The target is a ribbon-helix-helix protein, a CopG domain-containing protein from Candidatus Pacearchaeota.

Target sequence: MDRPITTRIPEEFLARIKELAERENLDTSAVIRRLLARALEEEKFKITLEKLSLHKISISQAAKILNISIWEMLEIAKENNLDWTGYDEKELEHDLRVLGR

Starting binder: QTPMGRAVDQLERFREWVVDARRAREAGRLTAAEVREVLEEAISLAERLVWRALGGRGYVEDAELLIAELRERERRAAQ

The two are predicted to dock like this:
Amino acid sequence: MDRPITTRIPEEFLARIKELAERENLDTSAVIRRLLARALEEEKFKITLEKLSLHKISISQAAKILNISIWEMLEIAKENNLDWTGYDEKELEHDLRVLGR
Amino acid sequence: QTPMGRAVDQLERFREWVVDARRAREAGRLTAAEVREVLEEAISLAERLVWRALGGRGYVEDAELLIAELRERERRAAQ
């Protein structure tokens, strides 16, 4: 259920919102809702990575929060160099040797 | 790059091996039986690496989910 809120925004922001509304053929309320949804998703992503890096959640919990596969979450963790397991270099070298790699 | 990140890279290489085998099949360089052999070996190696990297240090649920997703991805690719 949608609920109203009221806030004041800089005139520059309003002008940019009106330009987007015109370009997309939407009313300003629709543009505002879209931008807020995007920003909130971006904040969720940032917070989730922070929790994962602090060992507060597991990789599968992070994937569930972000509504992505665990594989995609592993790639994101790799891209951000997160040490979420404690798996070390000696263990990796041993495991690759066992697999013939 | 973290050791886990390098393990993820190796998992990606197993997947790439399967993709390359399927492309070779389409080009007539491999038979369907040869592609199946690559797929079976790549999945086996991927599952073993996941269990060693995750299951062995207590990330059992994460390992199970990752293996299930790897199997599902390969099942869909085979259709």

All the structures here are computer models, and every effect on binding is predicted from them rather than measured.

We begin with Y59→R. The binder's Y59 sits in a loop, where it lies against the target's W84 and T85 and hydrogen-bonds to the W84 backbone. Predicted affinity falls sharply, and the variant has no reliable placement on the target. Arginine can donate hydrogen bonds too, but it probably cannot replace the ring that holds tyrosine's hydroxyl in position. We keep the starting binder as the working design.

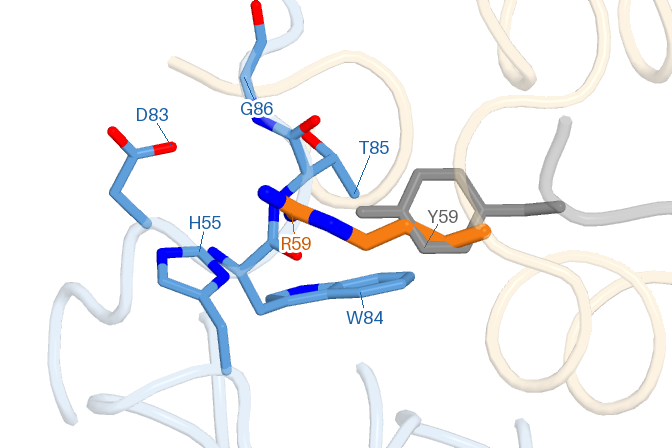
Y59→R laid onto the earlier design's pose near target D83, W84 and T85, with the old side chain gray, the new one orange and target residues blue. Each close-up shows one of several predicted models, with close polar atoms joined by dashes; the text follows the consensus of the predictions, so the two can differ.

Round two is P3→A, at the start of the binder's first helix. The proline nestles against target Y87, D88, E89 and L92. Predicted affinity is essentially unchanged. Alanine reaches the same residues, so the proline ring itself seems dispensable. With nothing gained, P3 stays.

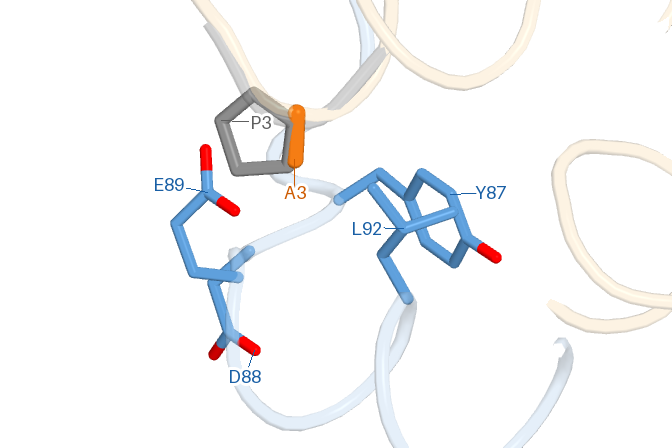
P3→A beside target Y87, D88, E89 and L92.

Two residues along, we try G5→A, where the glycine only grazes target K78. The edit is computed to be neutral. The new methyl group rests on K78, but the binder's Q1 and V8 lose touch with that lysine, which may cancel any benefit. We leave the glycine.

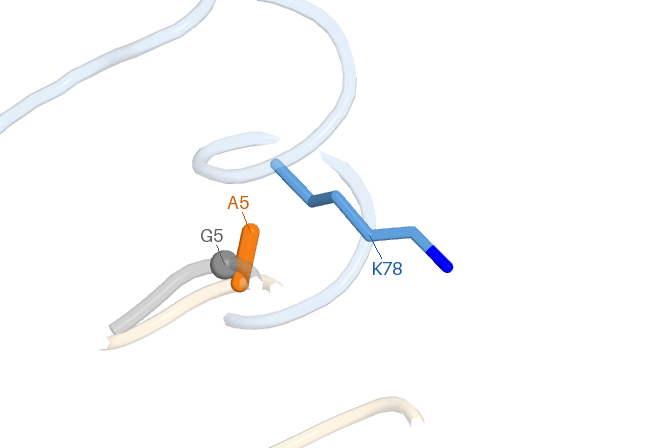
G5→A next to target K78.

Next comes V8→L + E69→D. In the binder's first helix, V8 leans on target L74 and K78. In its third, E69 meets target S69 and I70 and hydrogen-bonds to the I70 backbone. This variant is expected to be a weaker binder, and its pose is uncertain. Leucine might crowd its site, or aspartate might fall short of the backbone, but we cannot separate the two. Neither is kept.

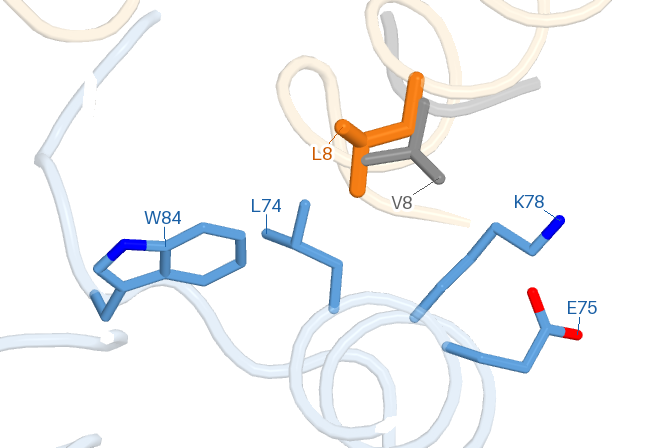
V8→L among target L74, E75, K78 and W84.

Round five takes M4→K. This first-helix methionine lies across target W84, T85 and Y87. The variant is predicted to bind far worse, with no convincing complex to inspect. Lysine is similarly long and flexible, so the likely trouble is putting a charge where a nonpolar side chain was sheltered among aromatic rings. M4 remains.

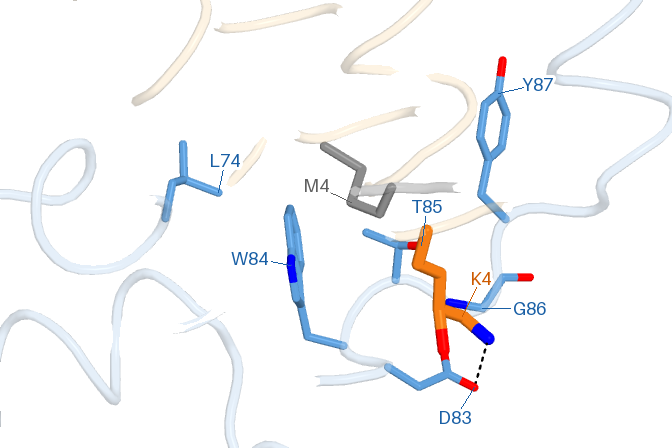
M4→K near target W84, T85 and Y87.

Now to the end of the binder's second helix, for R57→N. The arginine runs along target Y87 and forms a salt bridge with target E91. Predicted affinity falls. Asparagine still touches Y87, but it is short and uncharged, and the salt bridge is gone. That loss is the simplest explanation, and we retain R57.

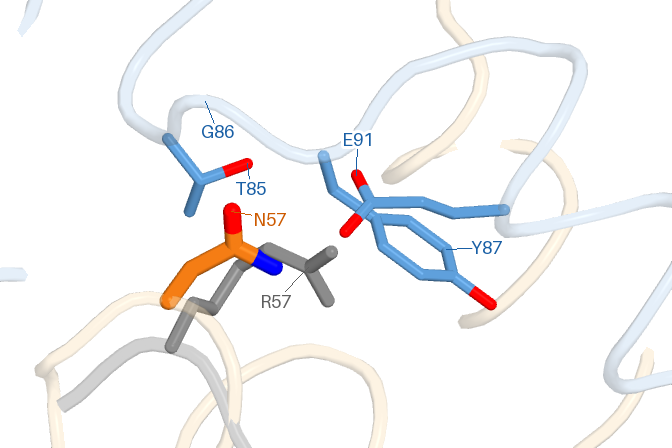
R57→N beside target Y87 and E91.

In round seven we return to the proline that faces target Y87, D88, E89 and L92, with P3→I. The edit is computed to be strongly unfavorable, and no trustworthy pose emerges. Since alanine was tolerated, a plausible reading is that this site has too little room for a bulky, branched side chain. The working design stays as it is.

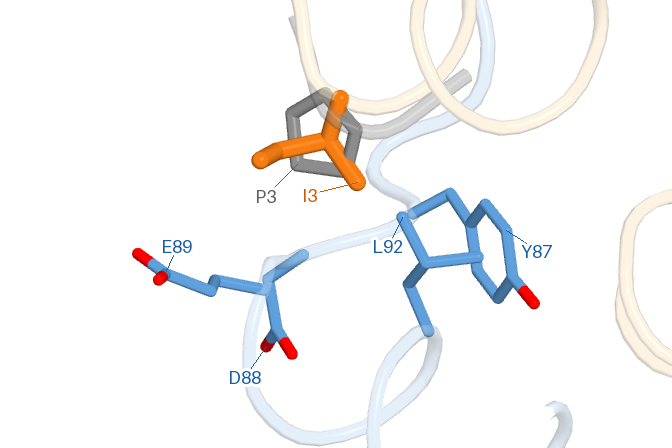
P3→I against target Y87, D88, E89 and L92.

With R57→I, we put a hydrocarbon in place of the binder arginine that contacts target Y87 and E91. Here the variant is expected to be a much weaker binder, and it cannot be placed with confidence. Like asparagine, isoleucine has no charge to offer E91. Its branched shape may also suit the helix end poorly, which could explain the larger penalty. We set it aside.

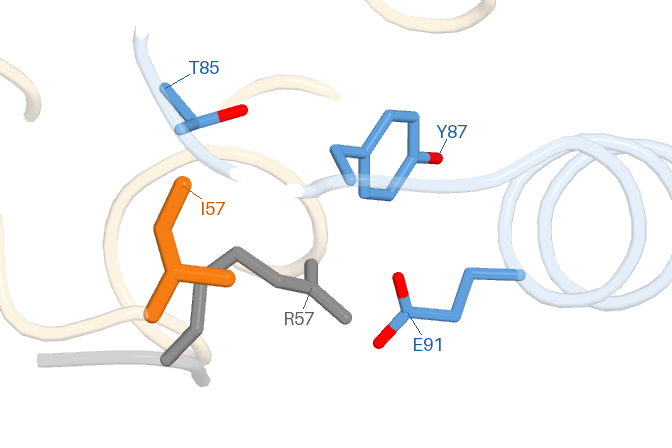
R57→I near target T85, Y87 and E91.

Round nine combines R6→E + R57→A. The binder's R6, in the first helix, pairs with target E89 and rests on L92, while R57 pairs with target E91. Predicted affinity drops steeply, and the binding mode becomes uncertain. The edits remove the positive partners of both glutamates and bring a negative charge toward this acidic stretch. That probably explains the drop, though we cannot apportion it. Both arginines stay.

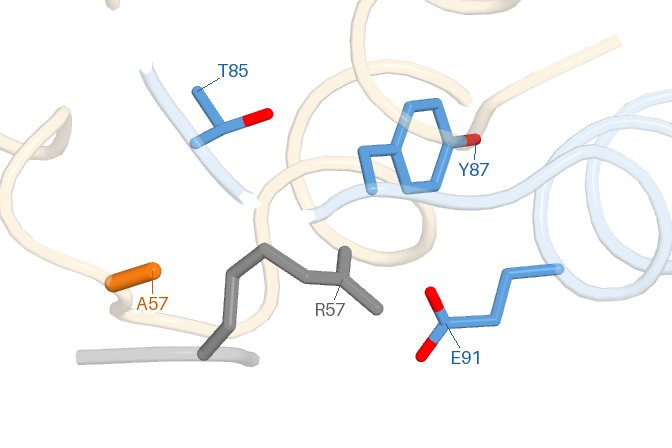
R57→A laid onto the earlier design's pose, near target T85, Y87 and E91.

For R75→E we move to the far end of the binder's third helix, where the arginine makes no lasting contact with the target. Predicted affinity rises. The glutamate makes no lasting contact either, and a few others disappear, including binder T2 with target D83 and binder F14 with target R101. The contacts do not explain the gain, though a better charge balance in this arginine-rich tail is possible. E75 joins the working design.

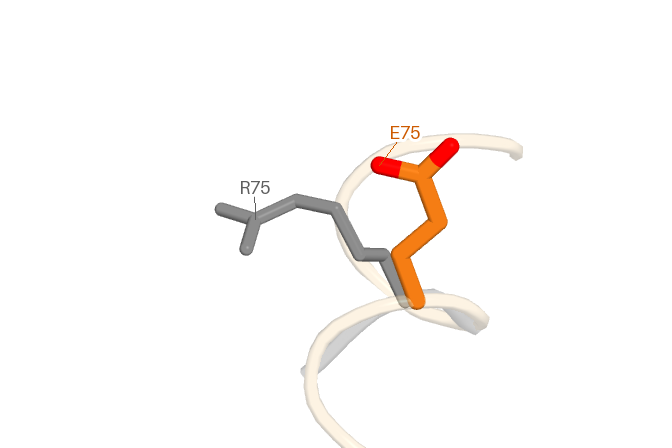
R75→E, with no target residue close enough to draw.

Next door is E74→F, another binder position with no steady partner on the target. This variant is predicted to bind better. The phenylalanine also stays off the interface, while binder M4 loses its contact with target T85. Any benefit is presumably indirect, perhaps through packing within the binder. We carry F74 forward alongside E75.

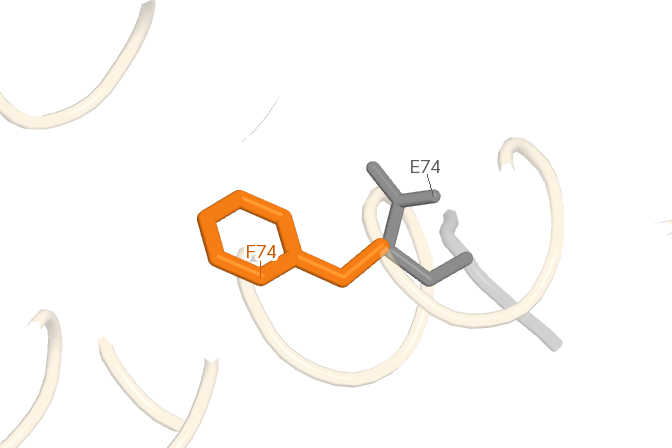
E74→F, with no target residue near enough to show.

Round twelve is D9→E + E69→V. The binder's first-helix D9 forms a salt bridge with target K78, and its E69 now hydrogen-bonds to target S69 and the backbone of I70 and W71. The pair is computed to be about neutral. E9 touches K78 without the salt bridge, and V69 sits against I70 without the hydrogen bonds. Those polar links may be worth little, or may be offset elsewhere, as binder R52 gains a hydrogen bond to target H94. We adopt neither edit.

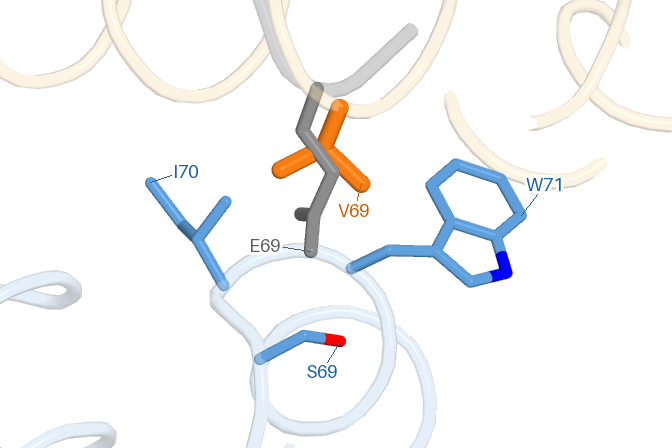
E69→V beside target S69, I70 and W71.

Back at the binder's proline by target Y87, D88, E89 and L92, we try P3→L. Predicted affinity falls a long way. Leucine keeps D88, E89 and L92 but loses Y87, and its backbone hydrogen-bonds to target D83. Meanwhile, binder R57 and Y59 lose their hydrogen bonds to the target backbone at T85 and W84. Despite new salt bridges elsewhere, the extra bulk seems to disturb the fit along this loop, consistent with the isoleucine result. P3 stays.

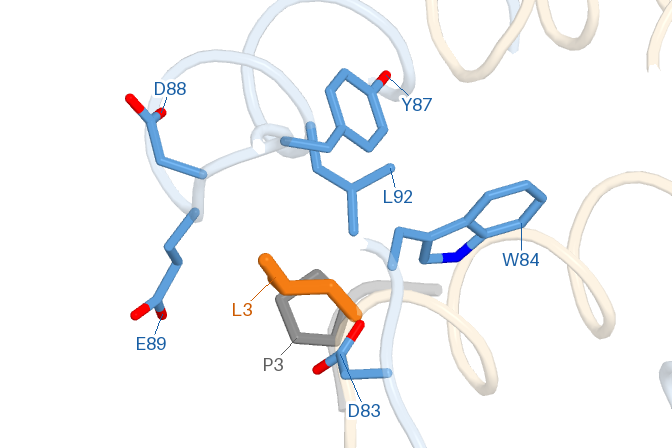
P3→L near target D83, Y87, D88, E89 and L92.

Round fourteen, G5→W, replaces the binder glycine that brushes target K78. The variant is predicted to bind much worse. Tryptophan does lie against K78, but binder V8 loses that lysine and binder T2 loses target N81. Alanine also cost V8 that contact without a net penalty, so the likelier problem is a large ring nudging the start of the helix out of place. We keep G5.

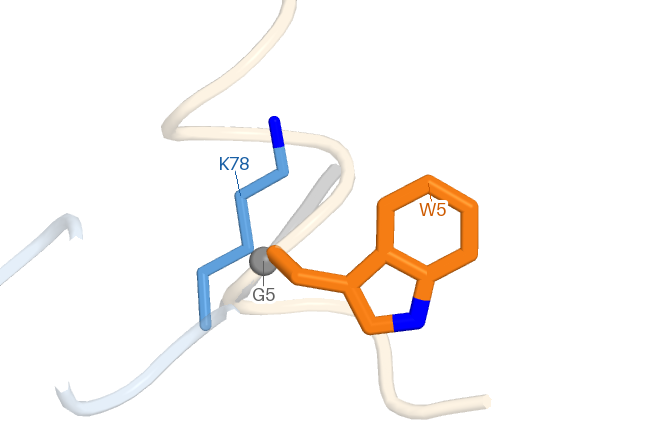
G5→W next to target K78.

Now consider E69→N on its own, at the binder glutamate that hydrogen-bonds to target S69 and the I70 and W71 backbone. Predicted affinity holds steady. Asparagine touches I70 and gives up the hydrogen bonds, while binder M4 and R52 pick up contacts, much as in the valine variant. This suggests the glutamate's bonds are replaceable, although it does not settle what aspartate did earlier. E69 remains.

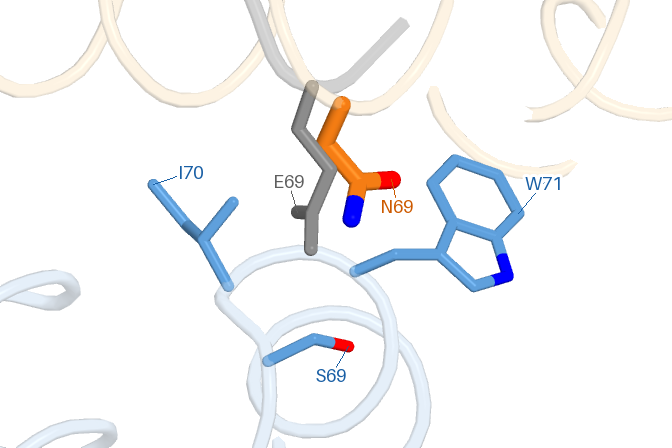
E69→N beside target S69, I70 and W71.

Round sixteen brings Q10→E + E61→R. The binder's Q10 rests on target L96 from the first helix, while its E61, early in the third helix, has no persistent target contact. Together the edits are computed to be favorable. E10 still rests on L96, and R61 finds no steady partner. Binder M4 regains target T85 and binder D62 hydrogen-bonds to the target's S60 backbone, while binder W17 loses target R101. Altered charge may help the helices settle, but we cannot credit either edit alone. Both enter the working design.

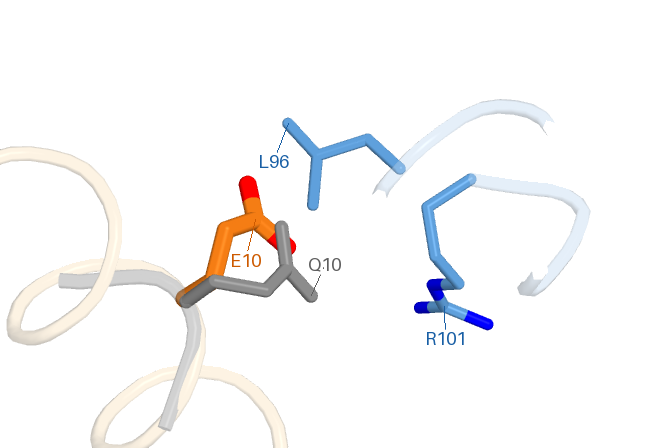
Q10→E near target L96 and R101.

At the binder's very tip we try Q1→M, where glutamine makes only glancing contact with target K78 and N81. The variant is expected to bind about as well as the working design. Methionine merely skims N81, so this end probably offers little nonpolar surface to bury. Q1 stays.

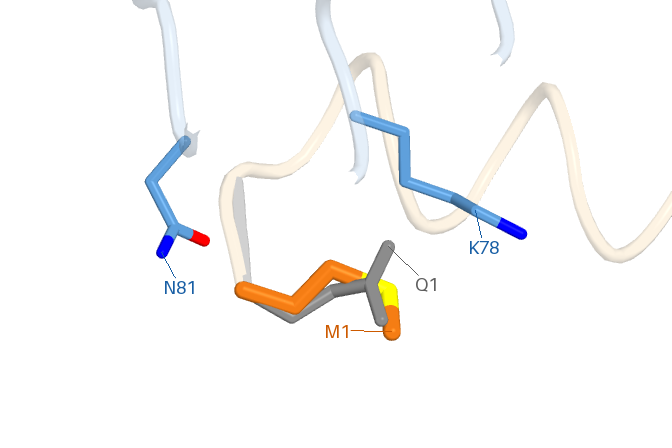
Q1→M near target K78 and N81.

Then comes E10→Q + A53→I, which restores the binder's glutamine by target L96 and enlarges a second-helix alanine that touches target Y87. Predicted affinity hardly moves. Q10 contacts L96 and R101, and I53 still meets Y87, while binder F14 loses target R101 and binder Y59 no longer lies against target W84. A negative charge at binder position 10 seems inessential, unless isoleucine compensates for its loss. We stay with E10 and A53.

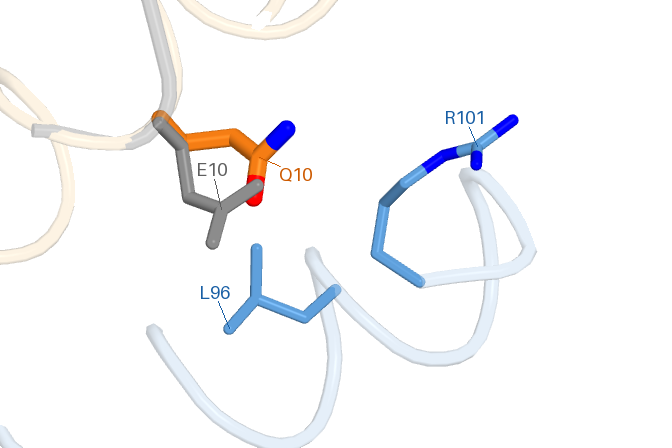
E10→Q near target L96 and R101.

Round nineteen is R48→Q, at a second-helix arginine of the binder that leans on target L99. The edit is computed to be neutral. Glutamine leans on L99 too, suggesting that this contact uses the side chain's carbon stem and has little need of its charge. We leave R48 in place.

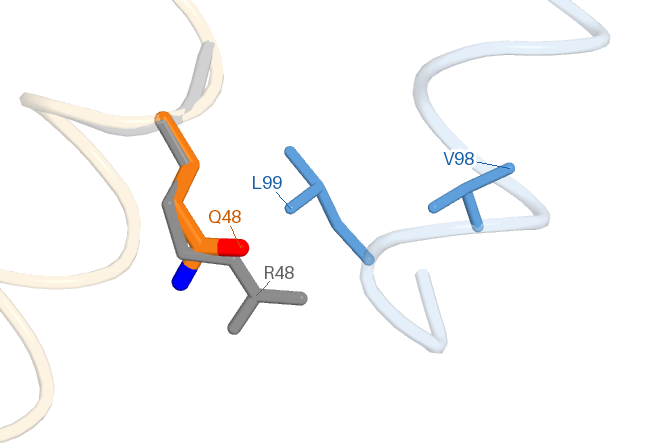
R48→Q beside target V98 and L99.

The best design overall is the one from round sixteen, carrying Q10→E + E61→R + E74→F + R75→E. It is predicted to bind far better than the starting binder, and its modelled interface is a confident one.

Final binder: QTPMGRAVDELERFREWVVDARRAREAGRLTAAEVREVLEEAISLAERLVWRALGGRGYVRDAELLIAELRERFERAAQ

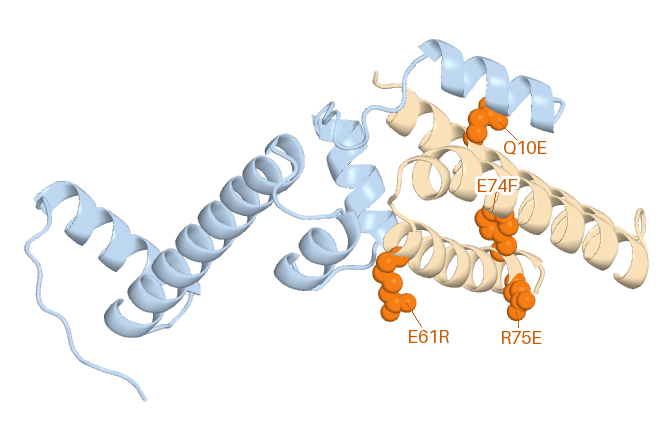
The final complex, with the target pale blue, the binder pale orange and the side chains that differ from the start as orange spheres.

So what does this target want? The predictions favor a binder that fits closely along the target's stretch from W84 to L92. That means a nonpolar side chain like M4 by W84 and T85, and a tyrosine at binder position 59 to lie against them and hydrogen-bond to the backbone. It also means an arginine at binder position 57 to meet Y87 and E91. Binder R6, paired with target E89, looks worth keeping, though it was never changed alone.

Around this center, the binder's V8, L11, L66 and L70 cover the target's I70, W71 and L74, its L45 and L49 cover target L99, and its R52 and D62 make polar links to target D95 and S60. These persist in the final model, but none was tested individually. Binder positions 1, 48 and 69 appear more forgiving.

The predictions favor small residues at binder positions 3 and 5. They argue against bulk there, against a positive charge at 4 or 59, and against stripping arginines from beside the target's acidic patch. Of the edits we kept, only the one at position 10 touches the target steadily, so the predicted gains favor preserving the central contacts while exploring the binder's surface away from them.